# Designing a helical binder for a leucine-lined groove on a LuxR-family regulator

The target is a regulatory protein of the LuxR family from Treponema, or possibly one domain of it. LuxR-family proteins are typically transcription regulators that bind DNA through a helix-turn-helix motif.

Target sequence: MLNNSEWEEIKIDLISLYNKKNNSSSEEIENQLLKLLVNNNKIEKLDEKLPAIQIKYILSDREIEVIKKLIDGRTNLEISESLAISISTVKKHIYNIFNKTGVSSRTQLLNLVYNIQLD

Starting binder sequence: SGEEQARQAAQVAQLARMAINALLADGDTSPENREEMRRLMSILRLLVRRAPTPEIQEIYDELARQ

A model of the two together, with the target as the first chain:
């Protein structure tokens, strides 16, 4: 038996292995993998983890809104429609988020959110 | 619950098959690829021990024959 935290860690590790071999992953494939991660809706204490990430990495409120959509596995098009902004603006937000947090993929971002230390 | 464990195991099995296919796709024998294969085997061994399903056992057995 594995608890939800252990299941999520295994999924993150497997996606990390896949992404290392597939440098040119399509956005669709990465989003499908992220949806598998979030299917059980179980990043524990997300309501505490997102503010902690915002403070630690000095993220804007809009950048946090984008992160919420990214970890739900939404495509850039879906994010642009949800926030009523252009796809190019979404890509700019994602670029800034990745630079500020030091990650290089949506999967790494999810891992960072999952593992943020609250204490 | 047993139903939730089965759902989680099915998702993990799908991810494991994708990772295996990626790691085996080009015959890469580099030390880096061999390290990633060892990580994958470690994950599968953990799953067989703590959350076995027929599908996970089949994936482990297939990879162990490699």
């Amino acid at each position: 038996m594995l608890n939800n935290s252990e299941w999520e860690e295994i999924k993150i590790d497997l996606i990390s292995l896949y992404n290392k071999k597939n440098n040119s992953s399509s956005e669709e494939i990465e989003n499908q993998l992220l949806k598998l991660l979030v299917n059980n809706n179980k990043i524990e204490k997300l309501d505490e983890k997102l503010p902690a990430i915002q403070i630690k990495y000095i993220l804007s409120d809009r950048e946090i809104e984008v992160i919420k959509k990214l970890i739900d596995g939404r495509t850039n098009l879906e994010i642009s429609e949800s926030l009523a902004i252009s796809i190019s603006t979404v890509k700019k937000h994602i670029y800034n988020i990745f630079n500020k947090t030091g990650v290089s993929s949506r999967t790494q971002l999810l891992n960072l959110v999952y593992n943020i230390q609250l204490d | 619950s047993g139903e939730e464990q089965a759902r989680q195991a099915a998702q993990v099995a799908q991810l494991a098959r994708m990772a295996i296919n990626a790691l085996l796709a080009d015959g890469d024998t580099s030390p880096e690829n061999r390290e990633e294969m060892r990580r994958l085997m470690s994950i599968l061994r953990l799953l067989v021990r703590r959350a076995p399903t027929p599908e996970i056992q089949e994936i482990y057995d297939e990879l162990a024959r490699q």

The chemical problem here is a mixed surface. The target offers a greasy strip of leucines and isoleucines (L14, I15, L17, L33, L36, L37) with two aromatic residues, W7 and Y18, along it. Around that strip lie polar and charged groups: the lysines K11, K20 and K21, the acid E6, and the asparagines N39 and N40. A binder has to bury nonpolar side chains against the strip and still satisfy the charges and hydrogen-bonding groups at its rim.

The starting binder, a 66-residue minibinder, does this with two helices. Its helix 1 runs along the groove, with V12 and L15 among the nonpolar contacts and Q5, Q8 and Q11 making polar ones. Its helix 2 adds L40, I43 and L47 on the greasy side, E36 beside the target's K20, and R50 near the target's first residues and E6. Each mutant below is compared with the current lead, the best design so far. Every structure and binding effect described is a computed estimate that only experiments could confirm.

## Q14A

The mutation Q14A is predicted to improve affinity for the target. Position 14 sits on the binder's helix 1, where Q14 only grazes the target's L36. The smaller A14 packs against both L36 and L37. Nearby, the binder's M18 picks up I29, Q32 and L36, while L15 loses L36 and L47 loses W7. A likely reason is polarity: a small nonpolar side chain suits a leucine surface better than an amide does. A14 is carried forward.

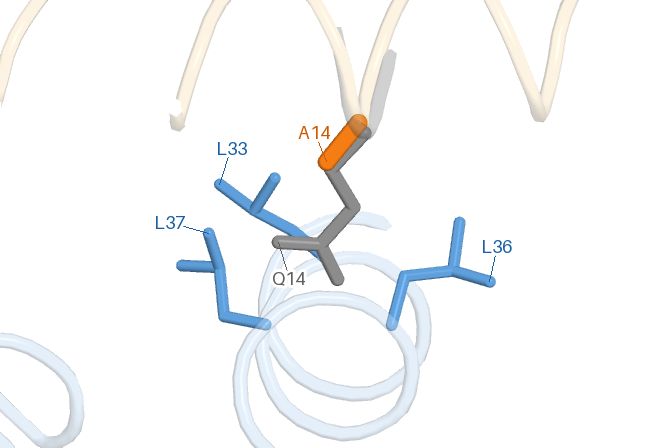
Close-up of Q14A near the target's L33, L36 and L37, with the old side chain gray, the new one orange and the target's residues blue. Throughout, dashed lines are the polar contacts of just the one model drawn; the text counts only contacts that most of the models share.

## Q11D/L15I/M18I

With Q11D/L15I/M18I, all on helix 1, modelled binding improves over the current lead. Q11 hydrogen-bonds to the target's K11 and packs on it; D11 forms a salt bridge with K11, packs on L36 and hydrogen-bonds to N39 and N40. I15 keeps K11, L14 and L33 and adds L36, though it gives up I15 of the target. I18 holds Y18, Q32 and L33 but drops I29 and L36. Elsewhere, the binder's A22 and N33 each lose a contact with K21. The new negative charge beside a lysine may well help, but the three mutations arrive together, so none can be credited alone. All three join the lead.

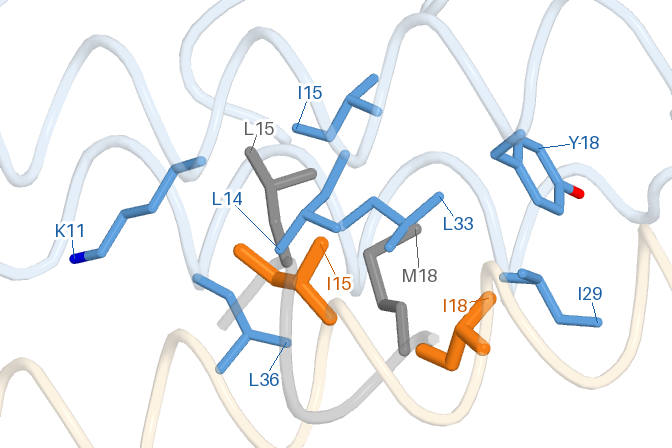
Close-up of L15I and M18I beside the target's K11, L14, I15, Y18, I29, L33 and L36.

## A19D

Computed against the current lead, the A19D mutant comes out negative for binding. A19, on helix 1, lies lightly against the target's L14 and Y18. D19 packs on L17 and its side chain hydrogen-bonds to the backbone of Y18. The binder's Q5 and N33 also gain hydrogen bonds, to W7 and K21, while R39 loses its packing on L17. More polar contacts therefore do not bring a better prediction. Perhaps placing a charge next to leucines costs more than the new hydrogen bond returns. The lead keeps A19.

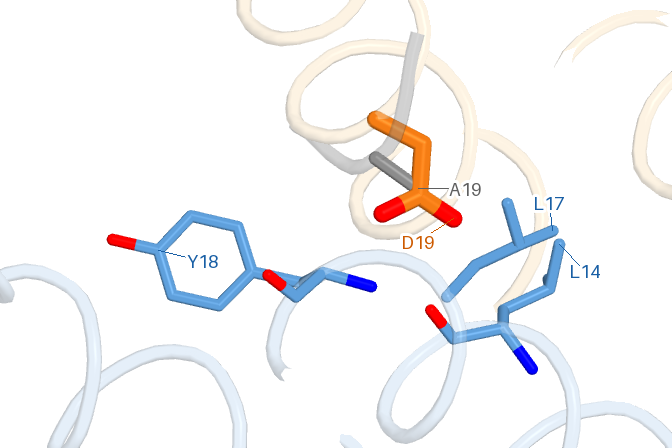
Close-up of A19D beside the target's L14, L17 and Y18.

## I15L

If I15L were made, binding of this binder to the target would probably be compromised. This mutation tests one of the earlier three by itself, putting leucine back at position 15 of helix 1. Both side chains pack on the same target residues: K11, L14, L33 and L36. The two are also equally nonpolar and equal in size, differing only in where they branch. The contacts do not explain the preference, so the safest reading is simply that isoleucine is favored here. I15 stays.

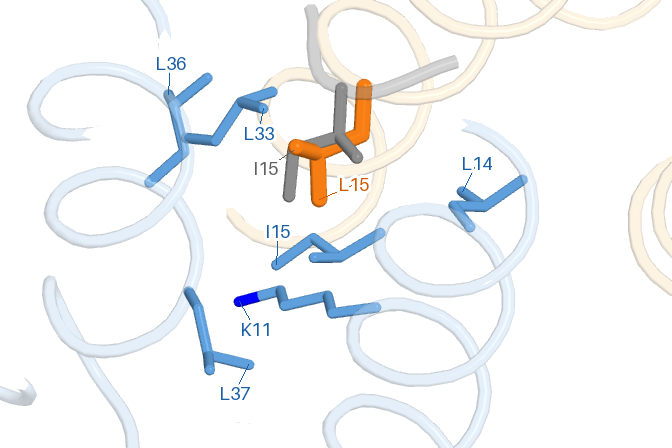
Close-up of I15L among the target's K11, L14, I15, L33, L36 and L37.

## L47W

In simulations of the complex with the target, the L47W mutant binds far less favorably than the current lead. L47 lies on helix 2 and packs on the target's W7 and I10. W47 touches the same two residues, so the damage appears elsewhere: D11 loses its hydrogen bonds to N39 and N40, and R50 loses the one its side chain makes to the backbone of M1. Q5 gains a hydrogen bond to W7. The likely problem is size, with the bulky indole disturbing how the rest of the binder settles. The lead keeps L47.

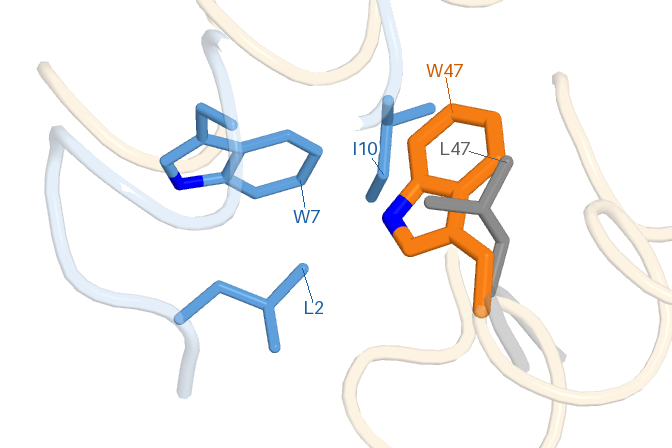
Close-up of L47W beside the target's L2, W7 and I10.

## A14D/I18L/E36D

The combined mutations A14D/I18L/E36D are predicted to weaken affinity for the target. On helix 1, A14 packs on the target's L36, whereas D14 scarcely meets it. L18 keeps Y18 and L33 but loses Q32. On helix 2, D36 preserves everything E36 does, packing on L17 and K20 and forming a salt bridge with K20. The binder's R39 also loses L17. A charged group facing leucine at position 14 is a plausible culprit, but the mutant does not separate the three changes. None is kept.

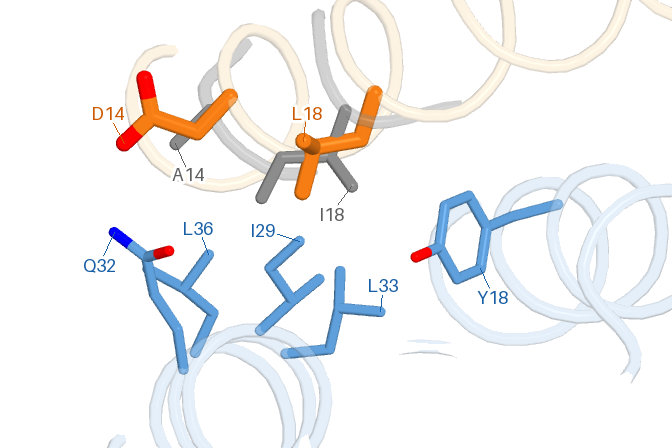
Close-up of A14D and I18L near the target's Y18, I29, Q32, L33 and L36.

## Q8N/A16E/E36I

With Q8N/A16E/E36I, predicted binding deteriorates sharply versus the current lead. The modelled placement of this mutant is too uncertain for its new contacts to be read, so only the lost ones can be discussed. In the lead, Q8 on helix 1 packs on the target's W7 and N40 and hydrogen-bonds to K11; A16, also on helix 1, packs on L14; and E36 on helix 2 pairs with K20 and packs on L17. A charge brought up against L14 by E16 could be harmful, but the three effects cannot be told apart. The lead is unchanged.

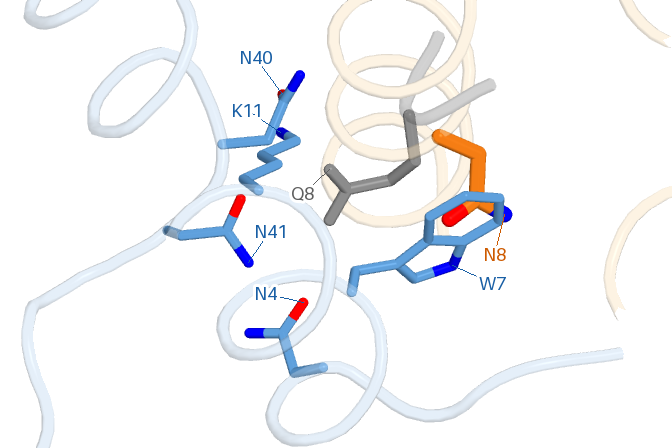
Close-up of Q8N, laid onto the earlier design's pose, near the target's N4, W7, K11, N40 and N41.

## D11I

Computed against the current lead, the D11I mutant is strongly negative for binding. In the lead, D11 on helix 1 forms a salt bridge with the target's K11, hydrogen-bonds to N39 and N40, and packs on L36. I11 retains only packing on N40. The inference is direct: an isoleucine side chain has neither a charge to offer the lysine nor a polar group for the asparagines. Being nonpolar is not enough at this edge of the groove. D11 remains.

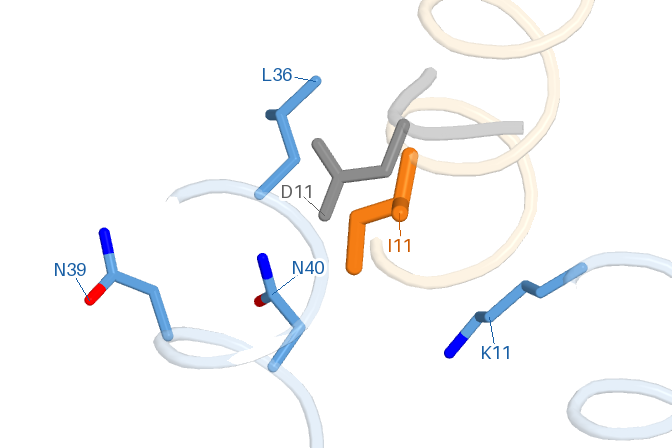
Close-up of D11I beside the target's K11, L36, N39 and N40.

## A9S/E36K/R50A

If A9S/E36K/R50A were made, binding of this binder to the target would probably be badly compromised. S9, on helix 1, grazes the target's W7 just as A9 does. On helix 2, K36 still packs on L17 but loses K20 altogether, both the packing and the salt bridge. A50, near the end of that helix, keeps the backbone-to-backbone hydrogen bond with M1 and the packing on L2, but loses the salt bridge with E6 and the side-chain hydrogen bond to the backbone of M1. D11, L23 and D28 each drop a target contact as well, and the few contacts gained do not offset this in the prediction. Charge probably matters, since K36 puts like charges together and A50 removes a favorable pair, but the shares are unknown. The lead stands.

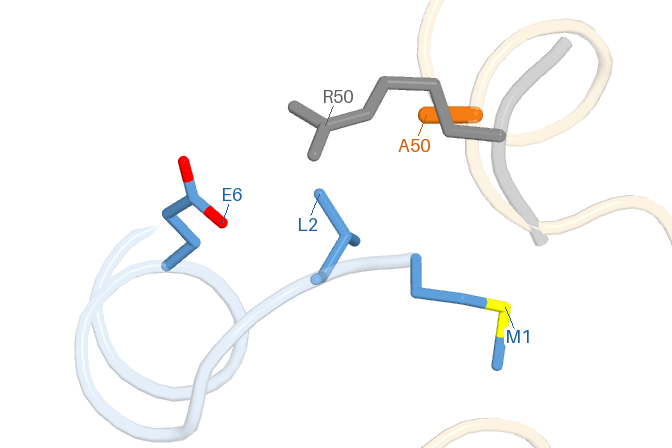
Close-up of R50A beside the target's M1, L2 and E6.

## Q8N/D11E/I15T

In simulations of the complex with the target, the Q8N/D11E/I15T mutant binds far less favorably than the current lead. Again the modelled pose is too unsure to give trustworthy contacts. All three positions are on helix 1 and all are busy in the lead: Q8 meets the target's W7, K11 and N40; D11 meets K11, L36, N39 and N40; and I15 packs on K11, L14, L33 and L36. Threonine is more polar than isoleucine and may suit those leucines less well, though the mutant cannot show which change matters most. None is adopted.

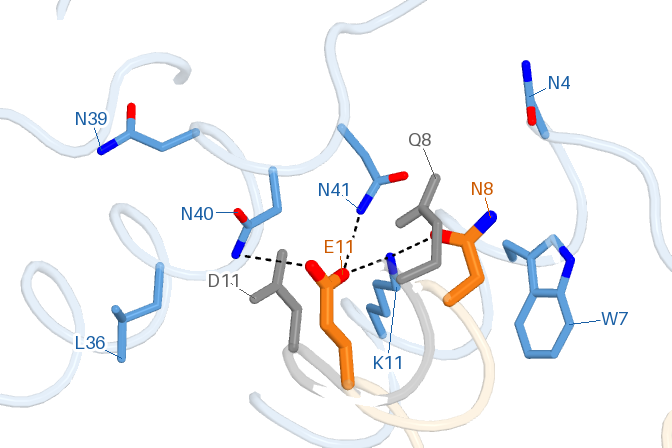
Close-up of Q8N and D11E near the target's N4, W7, K11, L36, N39, N40 and N41.

## D28E

The mutation D28E is predicted to leave affinity for the target about as it is. D28 sits in the loop after helix 1 and forms a salt bridge with the target's K21. E28 carries the same charge but settles into no lasting contact, while the binder's N33 gains a hydrogen bond to K21. Losing the salt bridge without a predicted penalty suggests that it contributes little, perhaps because a loop at the rim is exposed to water. The lead keeps D28.

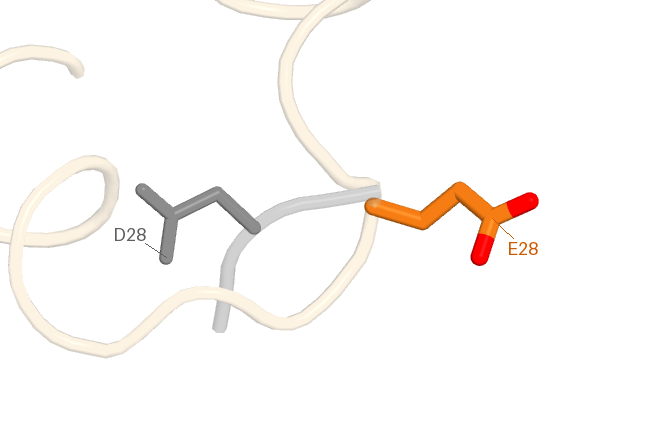
Close-up of D28E, with the old binder laid onto the new pose and no target residue close enough to be drawn.

## L23F

With L23F, modelled binding improves over the current lead. Position 23 is near the end of helix 1, where L23 packs on the target's K21. F23 keeps that contact and adds L17. N33 gains a hydrogen bond to K21, while D11 loses its salt bridge with K11 and A16 loses L14. The larger aromatic ring probably helps by covering more nonpolar surface, enough to outweigh those losses in the prediction. F23 is carried forward.

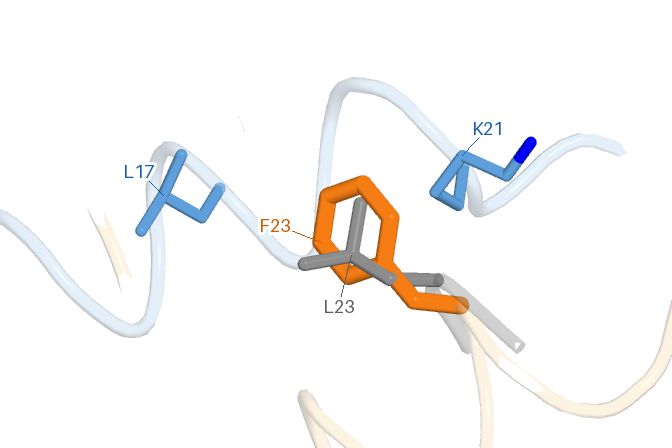
Close-up of L23F beside the target's L17 and K21.

## D11E

Computed against the current lead, the D11E mutant is strongly negative for binding. D11 now packs on the target's L36 and hydrogen-bonds to N39 and N40. E11 forms a salt bridge with K11, packs on L36 and N40 and hydrogen-bonds to N40, but loses N39. A16 also regains L14. By contact count this looks like a fair exchange, yet the prediction disagrees. Charge is unchanged, so the extra length of glutamate is the likely problem. D11 stays.

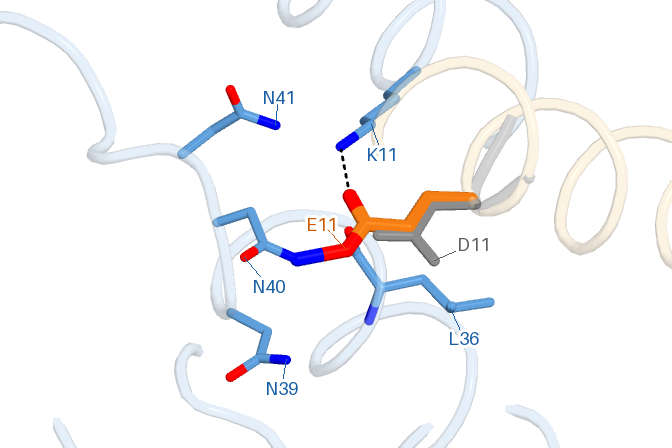
Close-up of D11E beside the target's K11, L36, N39, N40 and N41.

## I15W/F23Y/E36I

If I15W/F23Y/E36I were made, binding of this binder to the target would probably be severely compromised. The mutant has no dependable modelled pose, so its new contacts are unknown. At stake in the lead are I15's packing on the target's K11, L14, L33 and L36, F23's packing on L17 and K21, and E36's salt bridge with K20 alongside its packing on L17. Tryptophan is much larger than isoleucine and may not fit at position 15, but two other changes accompany it. The lead is unchanged.

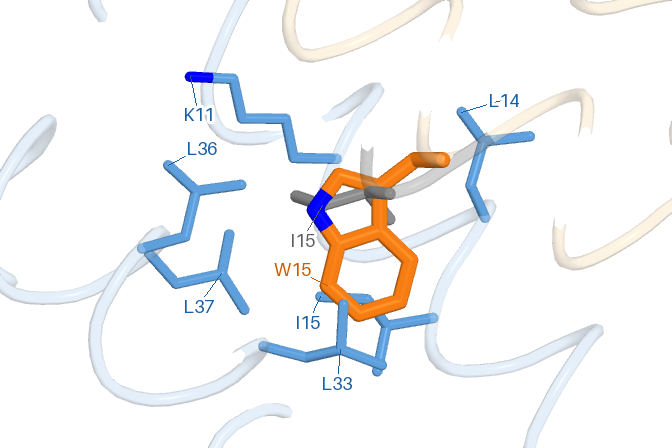
Close-up of I15W among the target's K11, L14, I15, L33, L36 and L37.

## D28Q

In simulations of the complex with the target, the D28Q mutant binds about as favorably as the current lead. Here the loop residue loses its charge as well as its salt bridge with the target's K21, and Q28 finds no lasting contact. The binder's A22 gains packing on K21. As with glutamate at this position, the salt bridge seems to be worth little in the prediction. The lead keeps D28 for now.

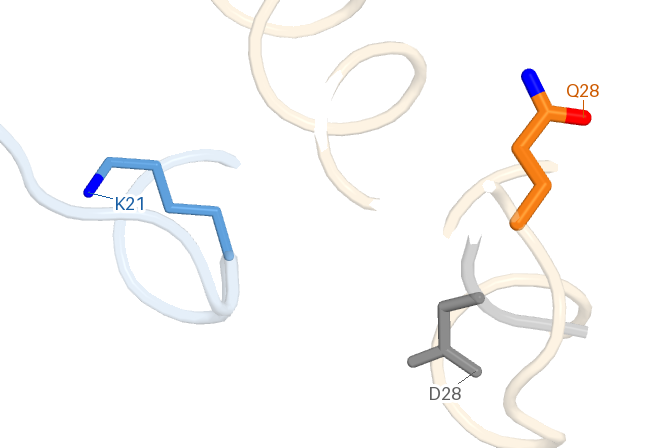
Close-up of D28Q near the target's K21.

## I15W

The mutation I15W, made alone, is predicted to weaken affinity for the target greatly. It isolates one part of an earlier combination, and this change is enough to cause a large predicted loss. The pose is again unreliable, so the contacts of W15 cannot be described. I15 packs among the target's K11, L14, L33 and L36, and the likely inference is that this space has no room for a side chain as large as tryptophan. I15 is retained.

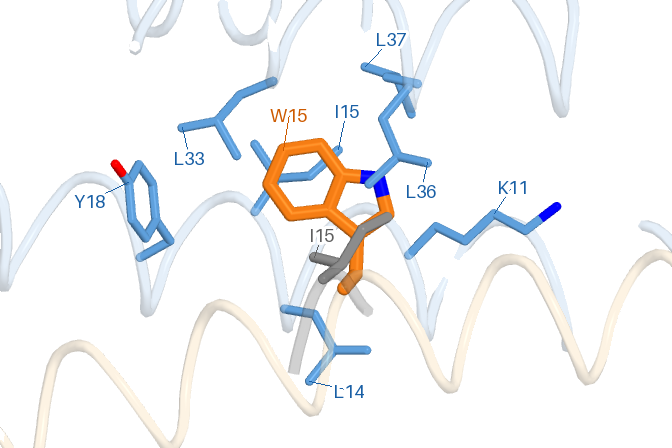
Close-up of I15W among the target's K11, L14, I15, Y18, L33, L36 and L37.

## Q8D

With Q8D, predicted binding holds steady versus the current lead. Q8 on helix 1 packs on the target's W7 and N40 and hydrogen-bonds to K11. D8 keeps the packing, exchanges the hydrogen bond for a salt bridge with K11 and adds a hydrogen bond to N40. Q5 also gains a hydrogen bond to W7. Meanwhile D11 loses its own hydrogen bond to N40, though it now packs on N39. The gains at position 8 may be cancelled by that loss next door. Q8 stays.

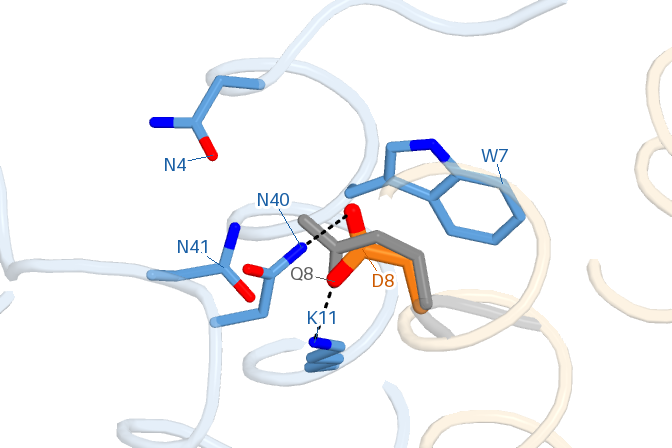
Close-up of Q8D beside the target's N4, W7, K11, N40 and N41.

## D28Q/E36N/L46E

Computed against the current lead, the D28Q/E36N/L46E mutant comes out positive for binding. Q28 gives up the loop's salt bridge with the target's K21. N36, on helix 2, still packs on L17 and K20 but loses the salt bridge with K20. L46, also on helix 2, scarcely meets I10, and E46 has no lasting target contact. Elsewhere, Q5 and A9 gain contacts with W7 and D11 recovers its salt bridge with K11, while D26 and N33 lose K21 and R50 loses its side-chain hydrogen bond to the backbone of M1. D28Q alone is predicted to be neutral, so the gain probably depends on E36N, L46E or the combination; the contacts do not say which. All three enter the lead.

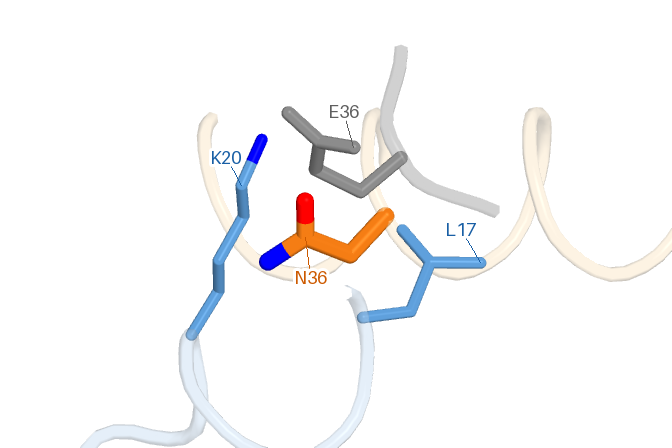
Close-up of E36N beside the target's L17 and K20.

## Q8S

If Q8S were made, binding of this binder to the target would probably be badly compromised. In the lead, Q8 packs on the target's W7, hydrogen-bonds to K11 and reaches the backbone of N40 with its side chain. S8 keeps only the packing on W7. D11 gains packing on K11 but loses its hydrogen bond to N40, and D26 loses N23. Serine is polar too, so the likely shortfall is length: it is too short to reach those partners. Q8 stays.

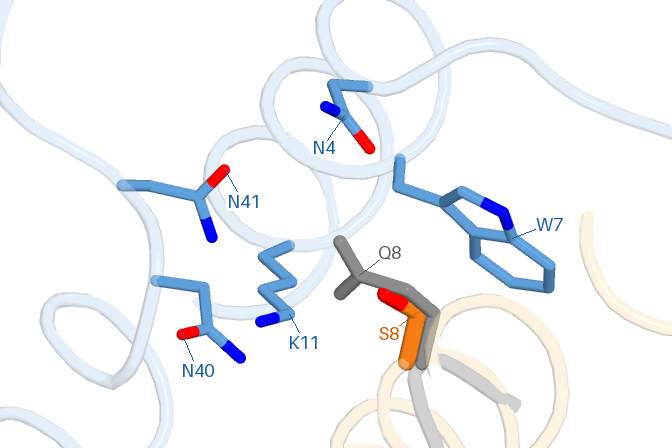
Close-up of Q8S near the target's N4, W7, K11, N40 and N41.

## The resulting design

The best design overall is the lead that came from D28Q/E36N/L46E. Relative to the starting binder it carries Q11D, Q14A, L15I, M18I, L23F, D28Q, E36N and L46E, and its predicted binding is far better.

Final binder sequence: SGEEQARQAADVAAIARIAINAFLADGQTSPENRENMRRLMSILRELVRRAPTPEIQEIYDELARQ

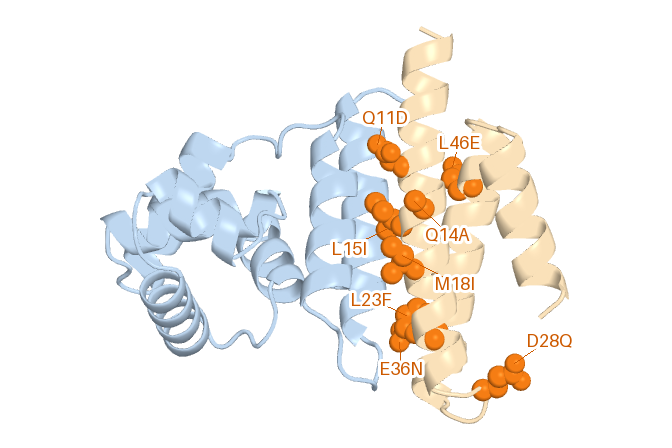
The whole final complex, with the target pale blue, the binder pale orange and the side chains that differ from the start shown as orange spheres.

## What this target wants from a binder

The predictions favor a helix 1 that is nonpolar along its center and polar where it meets the target's K11 and asparagines. Position 15 is the most demanding greasy site: isoleucine is preferred, leucine is predicted to be worse, and tryptophan far worse. At position 14, small and nonpolar alanine beats glutamine; aspartate appears only in a losing combination, so its harm is likely but unproven. Alanine is also preferred to aspartate at position 19. Isoleucine at position 18 belongs to the best design, but its own contribution is never isolated. Near the helix's end, phenylalanine at position 23 is favored for covering L17 as well as K21.

At the polar edge, position 11 wants a short acid. Aspartate serves the target's K11, N39 and N40, and both isoleucine and the longer glutamate are predicted to be much worse. Position 8 wants a side chain that packs on W7 and still reaches K11: glutamine and aspartate are predicted to do about equally well, while serine falls far short.

On helix 2, leucine at position 47 suits W7 and I10, and tryptophan is strongly disfavored. R50 pairs with E6 and is probably worth keeping, although its removal was tested only alongside other changes. Position 36 tolerates asparagine within a winning combination, so a salt bridge with K20 does not look essential; lysine and isoleucine there appear only in combinations that fare far worse. The loop at position 28 is forgiving.

Above all, the predictions warn against oversized side chains in tight places and charges set against leucines. They also show that adding contacts does not by itself make a better binder: A19D and D11E both gain polar contacts and are still predicted to lose.